# Shaping a nanobody interface against LAMTOR5

Target, molluscan late endosomal/lysosomal adaptor and MAPK and MTOR activator 5 (LAMTOR5): MEKSLEKHLEETFKIPGVSGIICTDEQGLCLASKGVSNSNCSGSIASVAQQAEHLRKTSNSPSIYIESENGNLLIGRRENITMAIFKSD

Starting nanobody: QVQLQESGGGLVQAGGSLRLSCAASGYIEDFIYIGWYRQAPGKEREFVAAIILQRFINYADSVKGRFTISRDNAKNTVYLQMNSLKPEDTAVYYCAAARFSGRRLDLYWGQGTQVTVSS

The two are predicted to dock like this:
């Protein structure tokens, strides 16, 4: 993903409590990331989104919300792009 | 191309309420992000509230407990219910949204609606 995507996410959204964002392609290749230590989880994020589609077949891909003691993770998929948003609150 | 149109602004006394509407020309379910920003005279535009990935709702600290964002998918409209308004809430309020078109993230802004809170 182009450098412009990361810049748009940072400059435009500025959402309080967001600690990181990852975008991946269909195969889990990291296209863009911000605030995440590395792209090691991009493959796992894409796989979770793909498996969620197999579990629930809807007109749009399902949204996935994961809660943990280290923060919350929101995963969604649109147009063969998987997006994960890491929230610290 | 998506168009966003805000409405519902106006003049209100402190302590009063207003509900803003943002009508979208496309399906709001397709947006990964839709929300509200505001800009007071001489200040930078600031975040107010958003719905993220169709599920997570986030508010600026300054409006928590007073403002509520909601949506009506059948009407392709997002609302901002503003209660207990203060003079500090005076600003132009903008609707903003994002969605993917292929690998491109498309960003949309409305033209804004003025909210004026008198003491």
């Amino acid at each position: 993903m182009e450098k412009s995507l990361e810049k748009h996410l940072e400059e435009t959204f500025k959402i309080p409590g967001v600690s990181g964002i990852i975008c991946t392609d269909e195969q889990g290749l990291c296209l863009a990331s911000k605030g995440v230590s590395n792209s090691n989880c991009s493959g796992s994020i894409a796989s979770v989104a793909q498996q969620a589609e197999h579990l629930r077949k809807t007109s749009n891909s399902p949204s996935i919300y994961i809660e943990s003691e280290n923060g919350n993770l929101l995963i969604g998929r649109r147009e063969n792009i998987t997006m994960a948003i890491f929230k610290s609150d | 191309q998506v168009q966003l149109q805000e409405s519902g602004g106006g003049l209100v006394q402190a302590g009063g309420s207003l509900r803003l509407s943002c009508a979208a020309s496309g399906y709001i379910e397709d947006f990964i992000y839709i929300g509200w920003y505001r800009q007071a005279p001489g200040k930078e535009r600031e975040f107010v509230a958003a719905i993220i990935l169709q599920r997570f709702i986030n508010y600026a600290d300054s409006v928590k407990g007073r403002f509520t964002i909601s949506r009506d998918n059948a009407k392709n409209t997002v609302y901002l219910q503003m209660n207990s308004l203060k003079p500090e809430d005076t600003a132009v309020y903008y609707c903003a949204a994002a969605r993917f078109s292929g690998r491109r993230l498309d960003l949309y802004w409305g033209q804004g609606t003025q909210v004026t809170v008198s003491s």

The site was largely hydrophobic, spanning a target helix (Leu5 to Phe13), the following loop (Ile15, Pro16) and a sheet bearing Leu74, Ile81, Met83 and Ile85. The binder met it with all three complementarity-determining regions (CDRs) and part of its framework. Numbering is sequential along each chain and follows no antibody scheme.

All structures, and all judgments of stronger or weaker binding, were computed rather than measured. Each design was compared with the parent sequence, meaning the best one so far.

## CDR contacts along the sheet

The variant carrying p.Glu29Arg and p.Gly102Arg was predicted to bind less avidly than the parent sequence. Binder Glu29 had grazed target Asn60 and Arg78, while Gly102 lay near target Glu79 and Ile81. The variant could not be placed reliably, so repulsion between the new Arg29 and target Arg78 remained only a possibility.

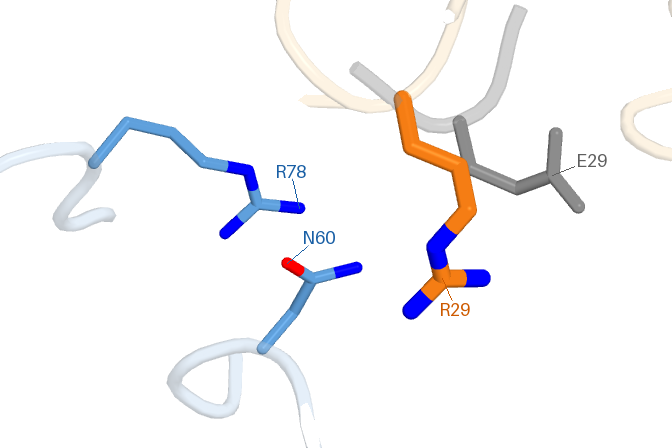
The p.Glu29Arg substitution near target Asn60 and Arg78, with the old side chain gray, the new one orange and target residues blue. Here and below, any dashes link polar atoms that lie close in one sampled model; the description keeps to bonds found in a majority of the models.

When p.Glu29Gly, p.Leu53Pro and p.Asn58Gly were evaluated together, the computed verdict was unfavorable, and the pose was uncertain. Binder Leu53 had covered target Leu74 and Ile85 and made a backbone hydrogen bond to Ser63; binder Asn58 had hydrogen-bonded to target Pro16 and Lys87. Proline restricts the backbone and glycine lacks a side chain, so either could have unsettled CDR2.

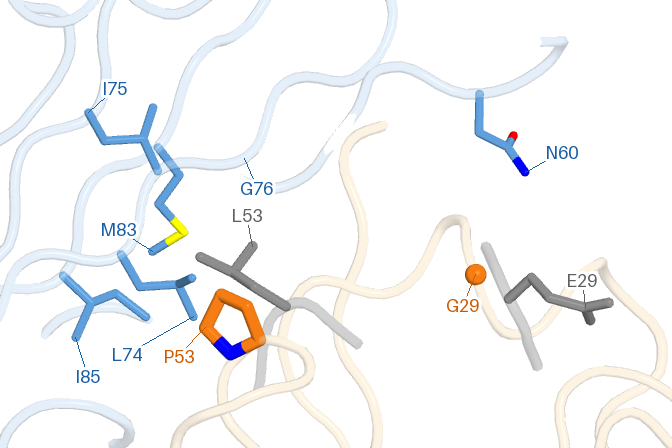
The p.Leu53Pro and p.Glu29Gly substitutions with target Asn60, Leu74, Met83 and Ile85.

According to the model, p.Tyr33Arg, p.Phe100Trp and p.Gly102Tyr decreased binding. Binder Tyr33 had rested against target Phe13 and Ile15, and binder Phe100 against target Ile81 and Met83. Charge at one nonpolar patch or bulk at the other may have hurt, but no dependable structure emerged to distinguish them.

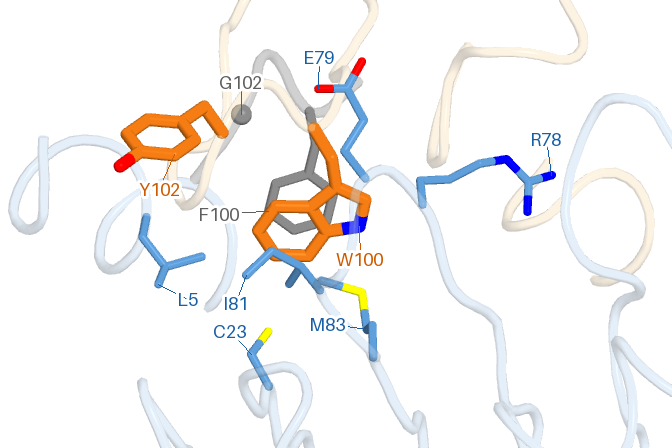
The p.Phe100Trp and p.Gly102Tyr substitutions beside target Leu5, Glu79, Ile81 and Met83.

What p.Gly102Tyr and p.Arg103Asn produced was weaker predicted binding, with no settled pose. Binder Arg103 had reached target Ile81, perhaps too far for asparagine, and tyrosine may have crowded the loop at position 102. The starting nanobody remained the parent sequence.

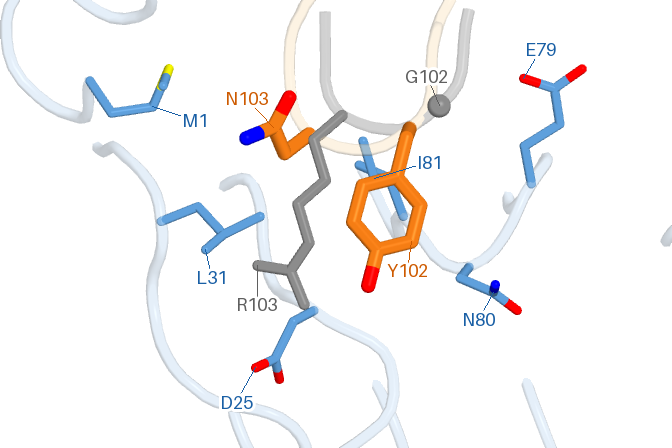
The p.Arg103Asn and p.Gly102Tyr substitutions near target Asp25, Leu31, Glu79 and Ile81.

## The helix and the aromatic contacts on the sheet

With p.Leu107His present, the binder's hold was expected to tighten, and the substitution was kept. In CDR3, leucine had touched target His8, Thr12 and Phe13; histidine instead met Glu11, plausibly a better partner for a polar ring. The backbones of binder Ile57 and Leu105 gained hydrogen bonds to target Lys87 and His8, respectively, so the benefit may have been distributed, although binder Tyr33 lost target Phe13.

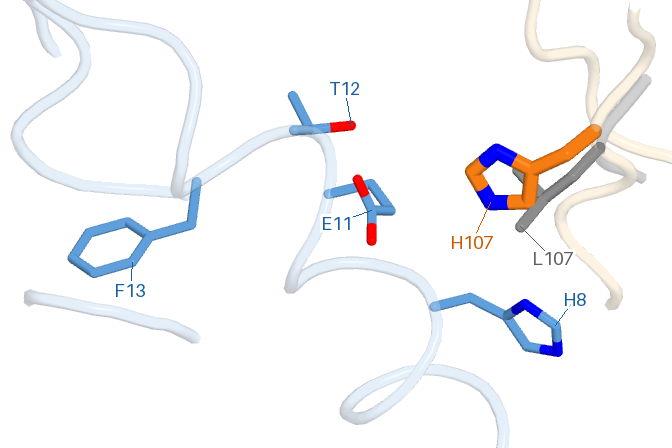
The p.Leu107His substitution against target His8, Glu11, Thr12 and Phe13.

The p.Phe56Tyr variant was predicted to bind far less avidly than its parent sequence. In CDR2, Phe56 had nestled among target Tyr65, Asn72, Leu74, Ile85 and Lys87. Tyrosine adds only a hydroxyl, which may have lacked room or a hydrogen-bond partner there, though the variant's placement was too uncertain to tell.

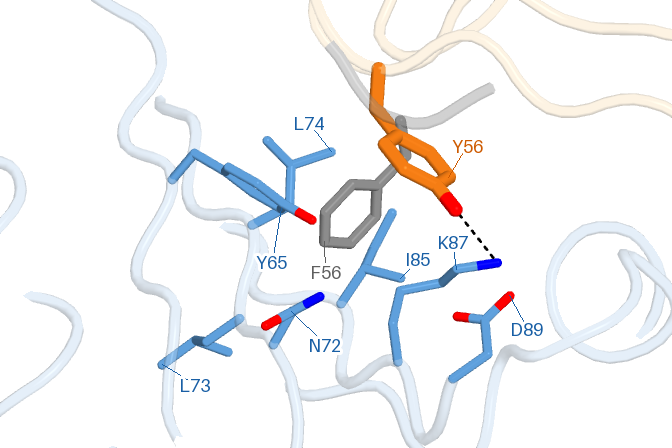
The p.Phe56Tyr substitution among target Tyr65, Asn72, Leu74, Ile85 and Lys87.

For p.Glu29Asp, p.Phe100Leu and p.Gly102Asp, the computed call was strongly unfavorable. The backbone of binder Glu29 had hydrogen-bonded to target Arg78, and binder Phe100 had spanned target Leu5, Glu79, Ile81 and Met83. Without a reliable pose, losing that ring and placing an acid near target Glu79 were both plausible causes.

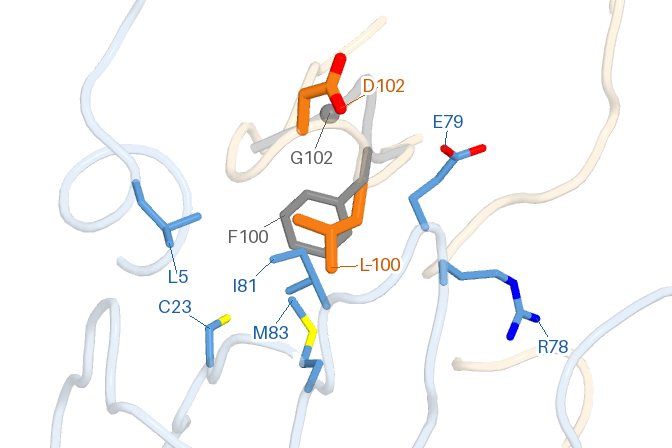
The p.Phe100Leu and p.Gly102Asp substitutions with target Leu5, Glu79, Ile81 and Met83.

## Where helix, loop and sheet meet

In the structural model, p.Ile32Val increased binding, and it entered the parent sequence. This CDR1 residue had contacted target Arg78 and Met83; valine, one carbon smaller, retained only Met83. Binder Phe100 also lost target Leu5, so the contacts did not explain the gain.

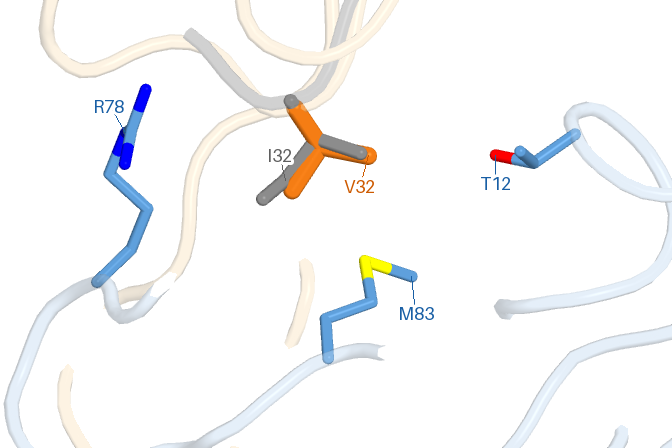
The p.Ile32Val substitution near target Thr12, Arg78 and Met83.

The p.Asn58Val substitution produced much weaker modelled binding. Asparagine had touched target Ile15 and hydrogen-bonded to the Pro16 backbone. Valine lay against target Ile15, Pro16 and Lys87, but its side chain could not form that bond, and the backbone bond from binder Ile57 to target Lys87 disappeared too. Nonpolar contact apparently could not replace these polar links.

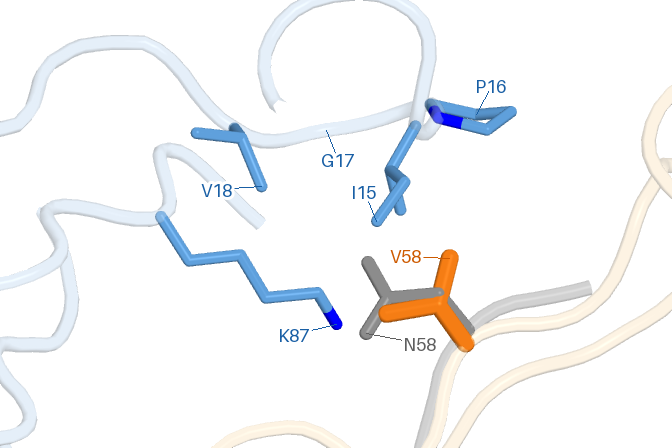
The p.Asn58Val substitution beside target Ile15, Pro16 and Lys87.

Given p.Tyr33Leu and p.Asp106Arg, the binder's grip was predicted to tighten, and both were carried forward. Binder position 33 exchanged target Thr12 and Ile15 for Phe13, which binder Val32 and Ile52 now also touched. This hydrophobic cluster may have outweighed losses elsewhere, including the bond from binder Leu105 to target His8. Position 106 had no lasting target contact before or after, but an indirect contribution could not be excluded.

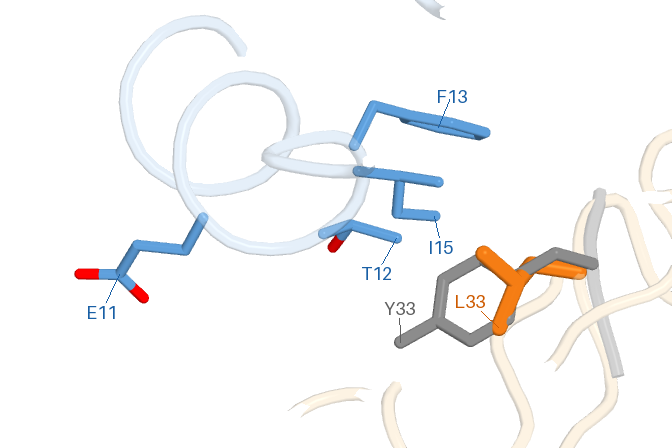
The p.Tyr33Leu substitution with target Glu11, Thr12, Phe13 and Ile15.

## CDR2 across the sheet

The p.Arg55Val variant was expected to bind far less avidly than the parent sequence. Arginine had lain along target Tyr65 and Leu74, whereas valine touched Ser63 instead. Binder Val32 and Ile52 also lost target Phe13, while contacts with target Ile15 returned. The short, branched side chain may therefore have shifted the packing well beyond its own position.

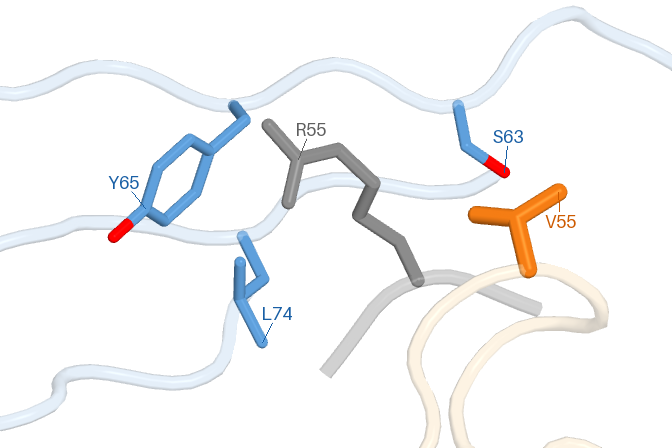
The p.Arg55Val substitution near target Ser63, Tyr65 and Leu74.

Evaluated together, p.Leu53His, p.Phe56Leu and p.Arg103Glu drew a strongly unfavorable prediction and gave no trustworthy pose. Binder Leu53 and Phe56 had both leaned on target Leu74, while binder Arg103 by now touched target Leu31 and formed a salt bridge with Asp25. Charge reversal probably opposed that aspartate, but its effect could not be separated from altered CDR2 packing.

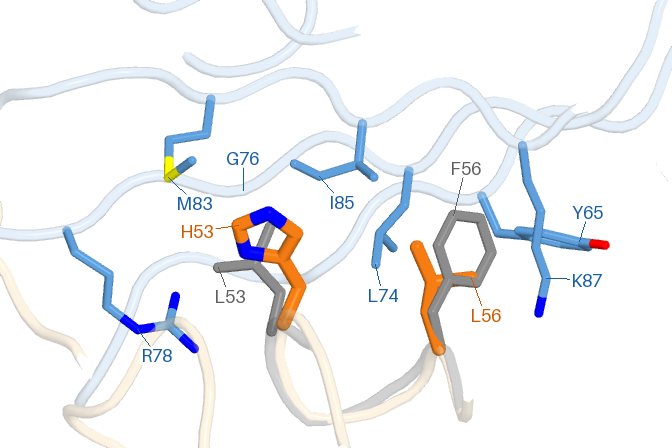
The p.Leu53His and p.Phe56Leu substitutions, overlaid on the parent's pose, with target Tyr65, Leu74, Arg78 and Ile85.

According to the model, p.Leu53Phe, p.Asn58His and p.Tyr59Phe greatly decreased binding. Binder Phe53 covered more of the sheet than leucine had, reaching target Met83 and Ile85, but binder Phe56 lost its contact with Ile85. Binder His58 hydrogen-bonded to target Lys87 instead of the Pro16 backbone, and position 59 lost its faint contact with Pro16. As with valine at 58, the missing bond to the target loop may have mattered.

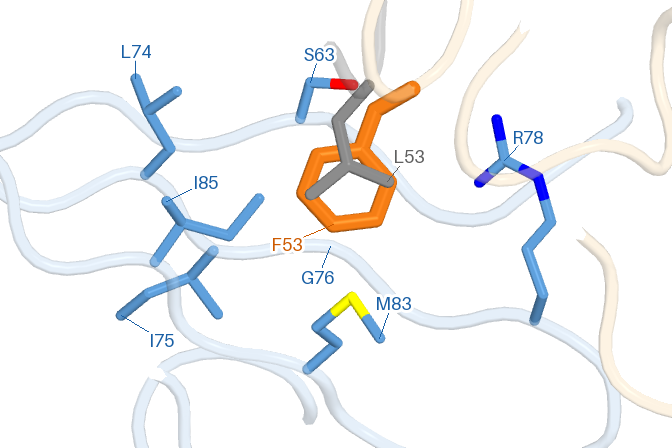
The p.Leu53Phe substitution over target Ser63, Leu74, Met83 and Ile85.

## The hydrophobic patches and their rim

What p.Phe100His produced was far weaker predicted binding. The binder's phenyl ring had sat among target Leu5, Glu79, Ile81 and Met83. Histidine is smaller and more polar, and probably suited this mostly nonpolar patch poorly, although its contacts could not be assigned.

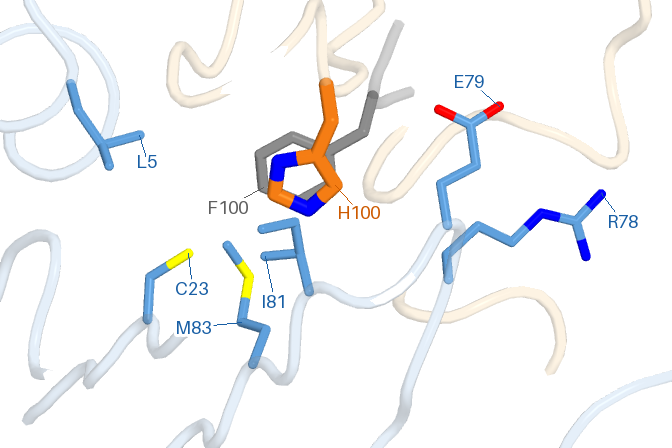
The p.Phe100His substitution among target Leu5, Glu79, Ile81 and Met83.

With p.Ile52Lys in place, the binder's hold was expected to loosen sharply. Isoleucine had bridged target Phe13 and Ile85, joining helix to sheet. No convincing pose emerged, consistent with the cost of burying a charge between hydrophobic side chains.

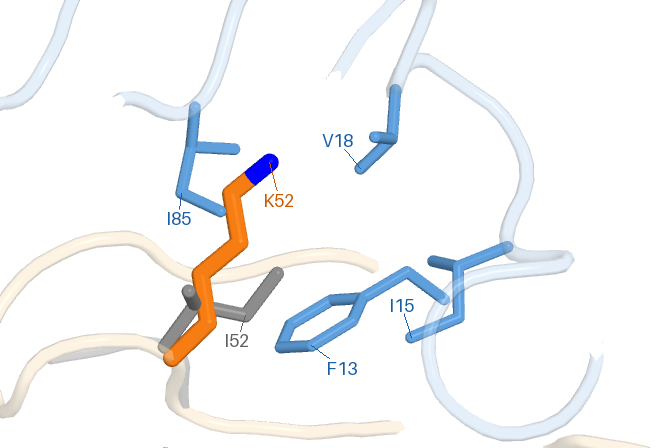
The p.Ile52Lys substitution, overlaid on the parent's pose, with target Phe13, Ile15, Val18 and Ile85.

The variant combining p.Ile52Leu, p.Arg104Ser and p.His107Arg was predicted to bind more avidly than the parent sequence, and all three were kept. Binder Leu52 preserved the contacts with target Phe13 and Ile85, and binder Leu53 regained Ile85. Serine at 104 gave up a salt bridge to target Glu2. Where binder His107 had hydrogen-bonded to target Thr12, arginine lay against Thr12 and formed a salt bridge with Glu11. That pairing may have helped, but no design isolated it.

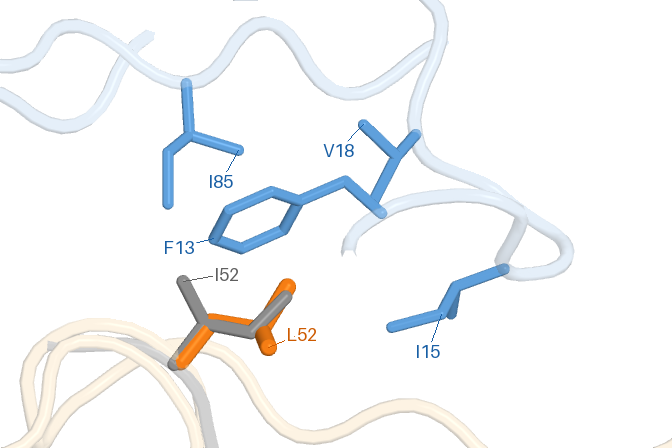
The p.Ile52Leu substitution with target Phe13, Ile15, Val18 and Ile85.

## The whole interface

The best design carried p.Ile32Val, p.Tyr33Leu, p.Ile52Leu, p.Arg104Ser, p.Asp106Arg and p.Leu107Arg, and was predicted to bind far better than the starting nanobody.

Its sequence: QVQLQESGGGLVQAGGSLRLSCAASGYIEDFVLIGWYRQAPGKEREFVAAILLQRFINYADSVKGRFTISRDNAKNTVYLQMNSLKPEDTAVYYCAAARFSGRSLRRYWGQGTQVTVSS

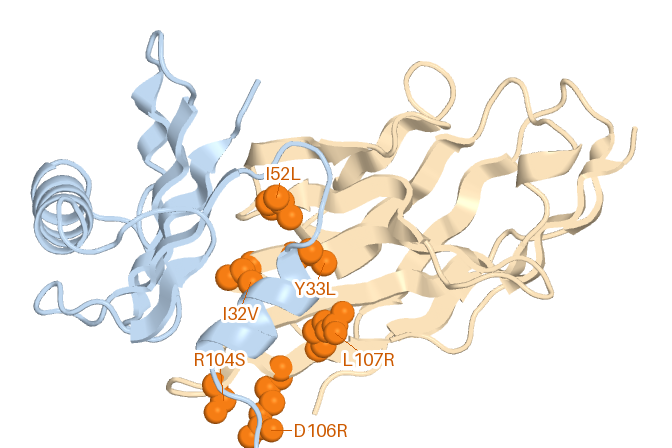
The final complex, with the target pale blue, the binder pale orange and side chains differing from the start as orange spheres.

The predictions favored aliphatic side chains at binder positions 32, 33, 52 and 53, covering target Phe13, Leu74, Met83 and Ile85. They also favored phenylalanine at 56, beside target Tyr65 and Leu74, and at 100, against target Ile81 and Met83.

Around this core, they favored binder Asn58 for its hydrogen bond to the target Pro16 backbone, and long arginines at 55 (along target Leu74), 103 (paired with target Asp25) and 107 (paired with target Glu11). The evidence for leucine at 33 and 53 and arginine at 103 and 107 came only from combined substitutions, as did that for keeping Gly102.

The changes the predictions most clearly disfavored were lysine at 52, an added hydroxyl at 56, a polar ring at 100, and valine in place of either the long side chain at 55 or the hydrogen-bonding amide at 58.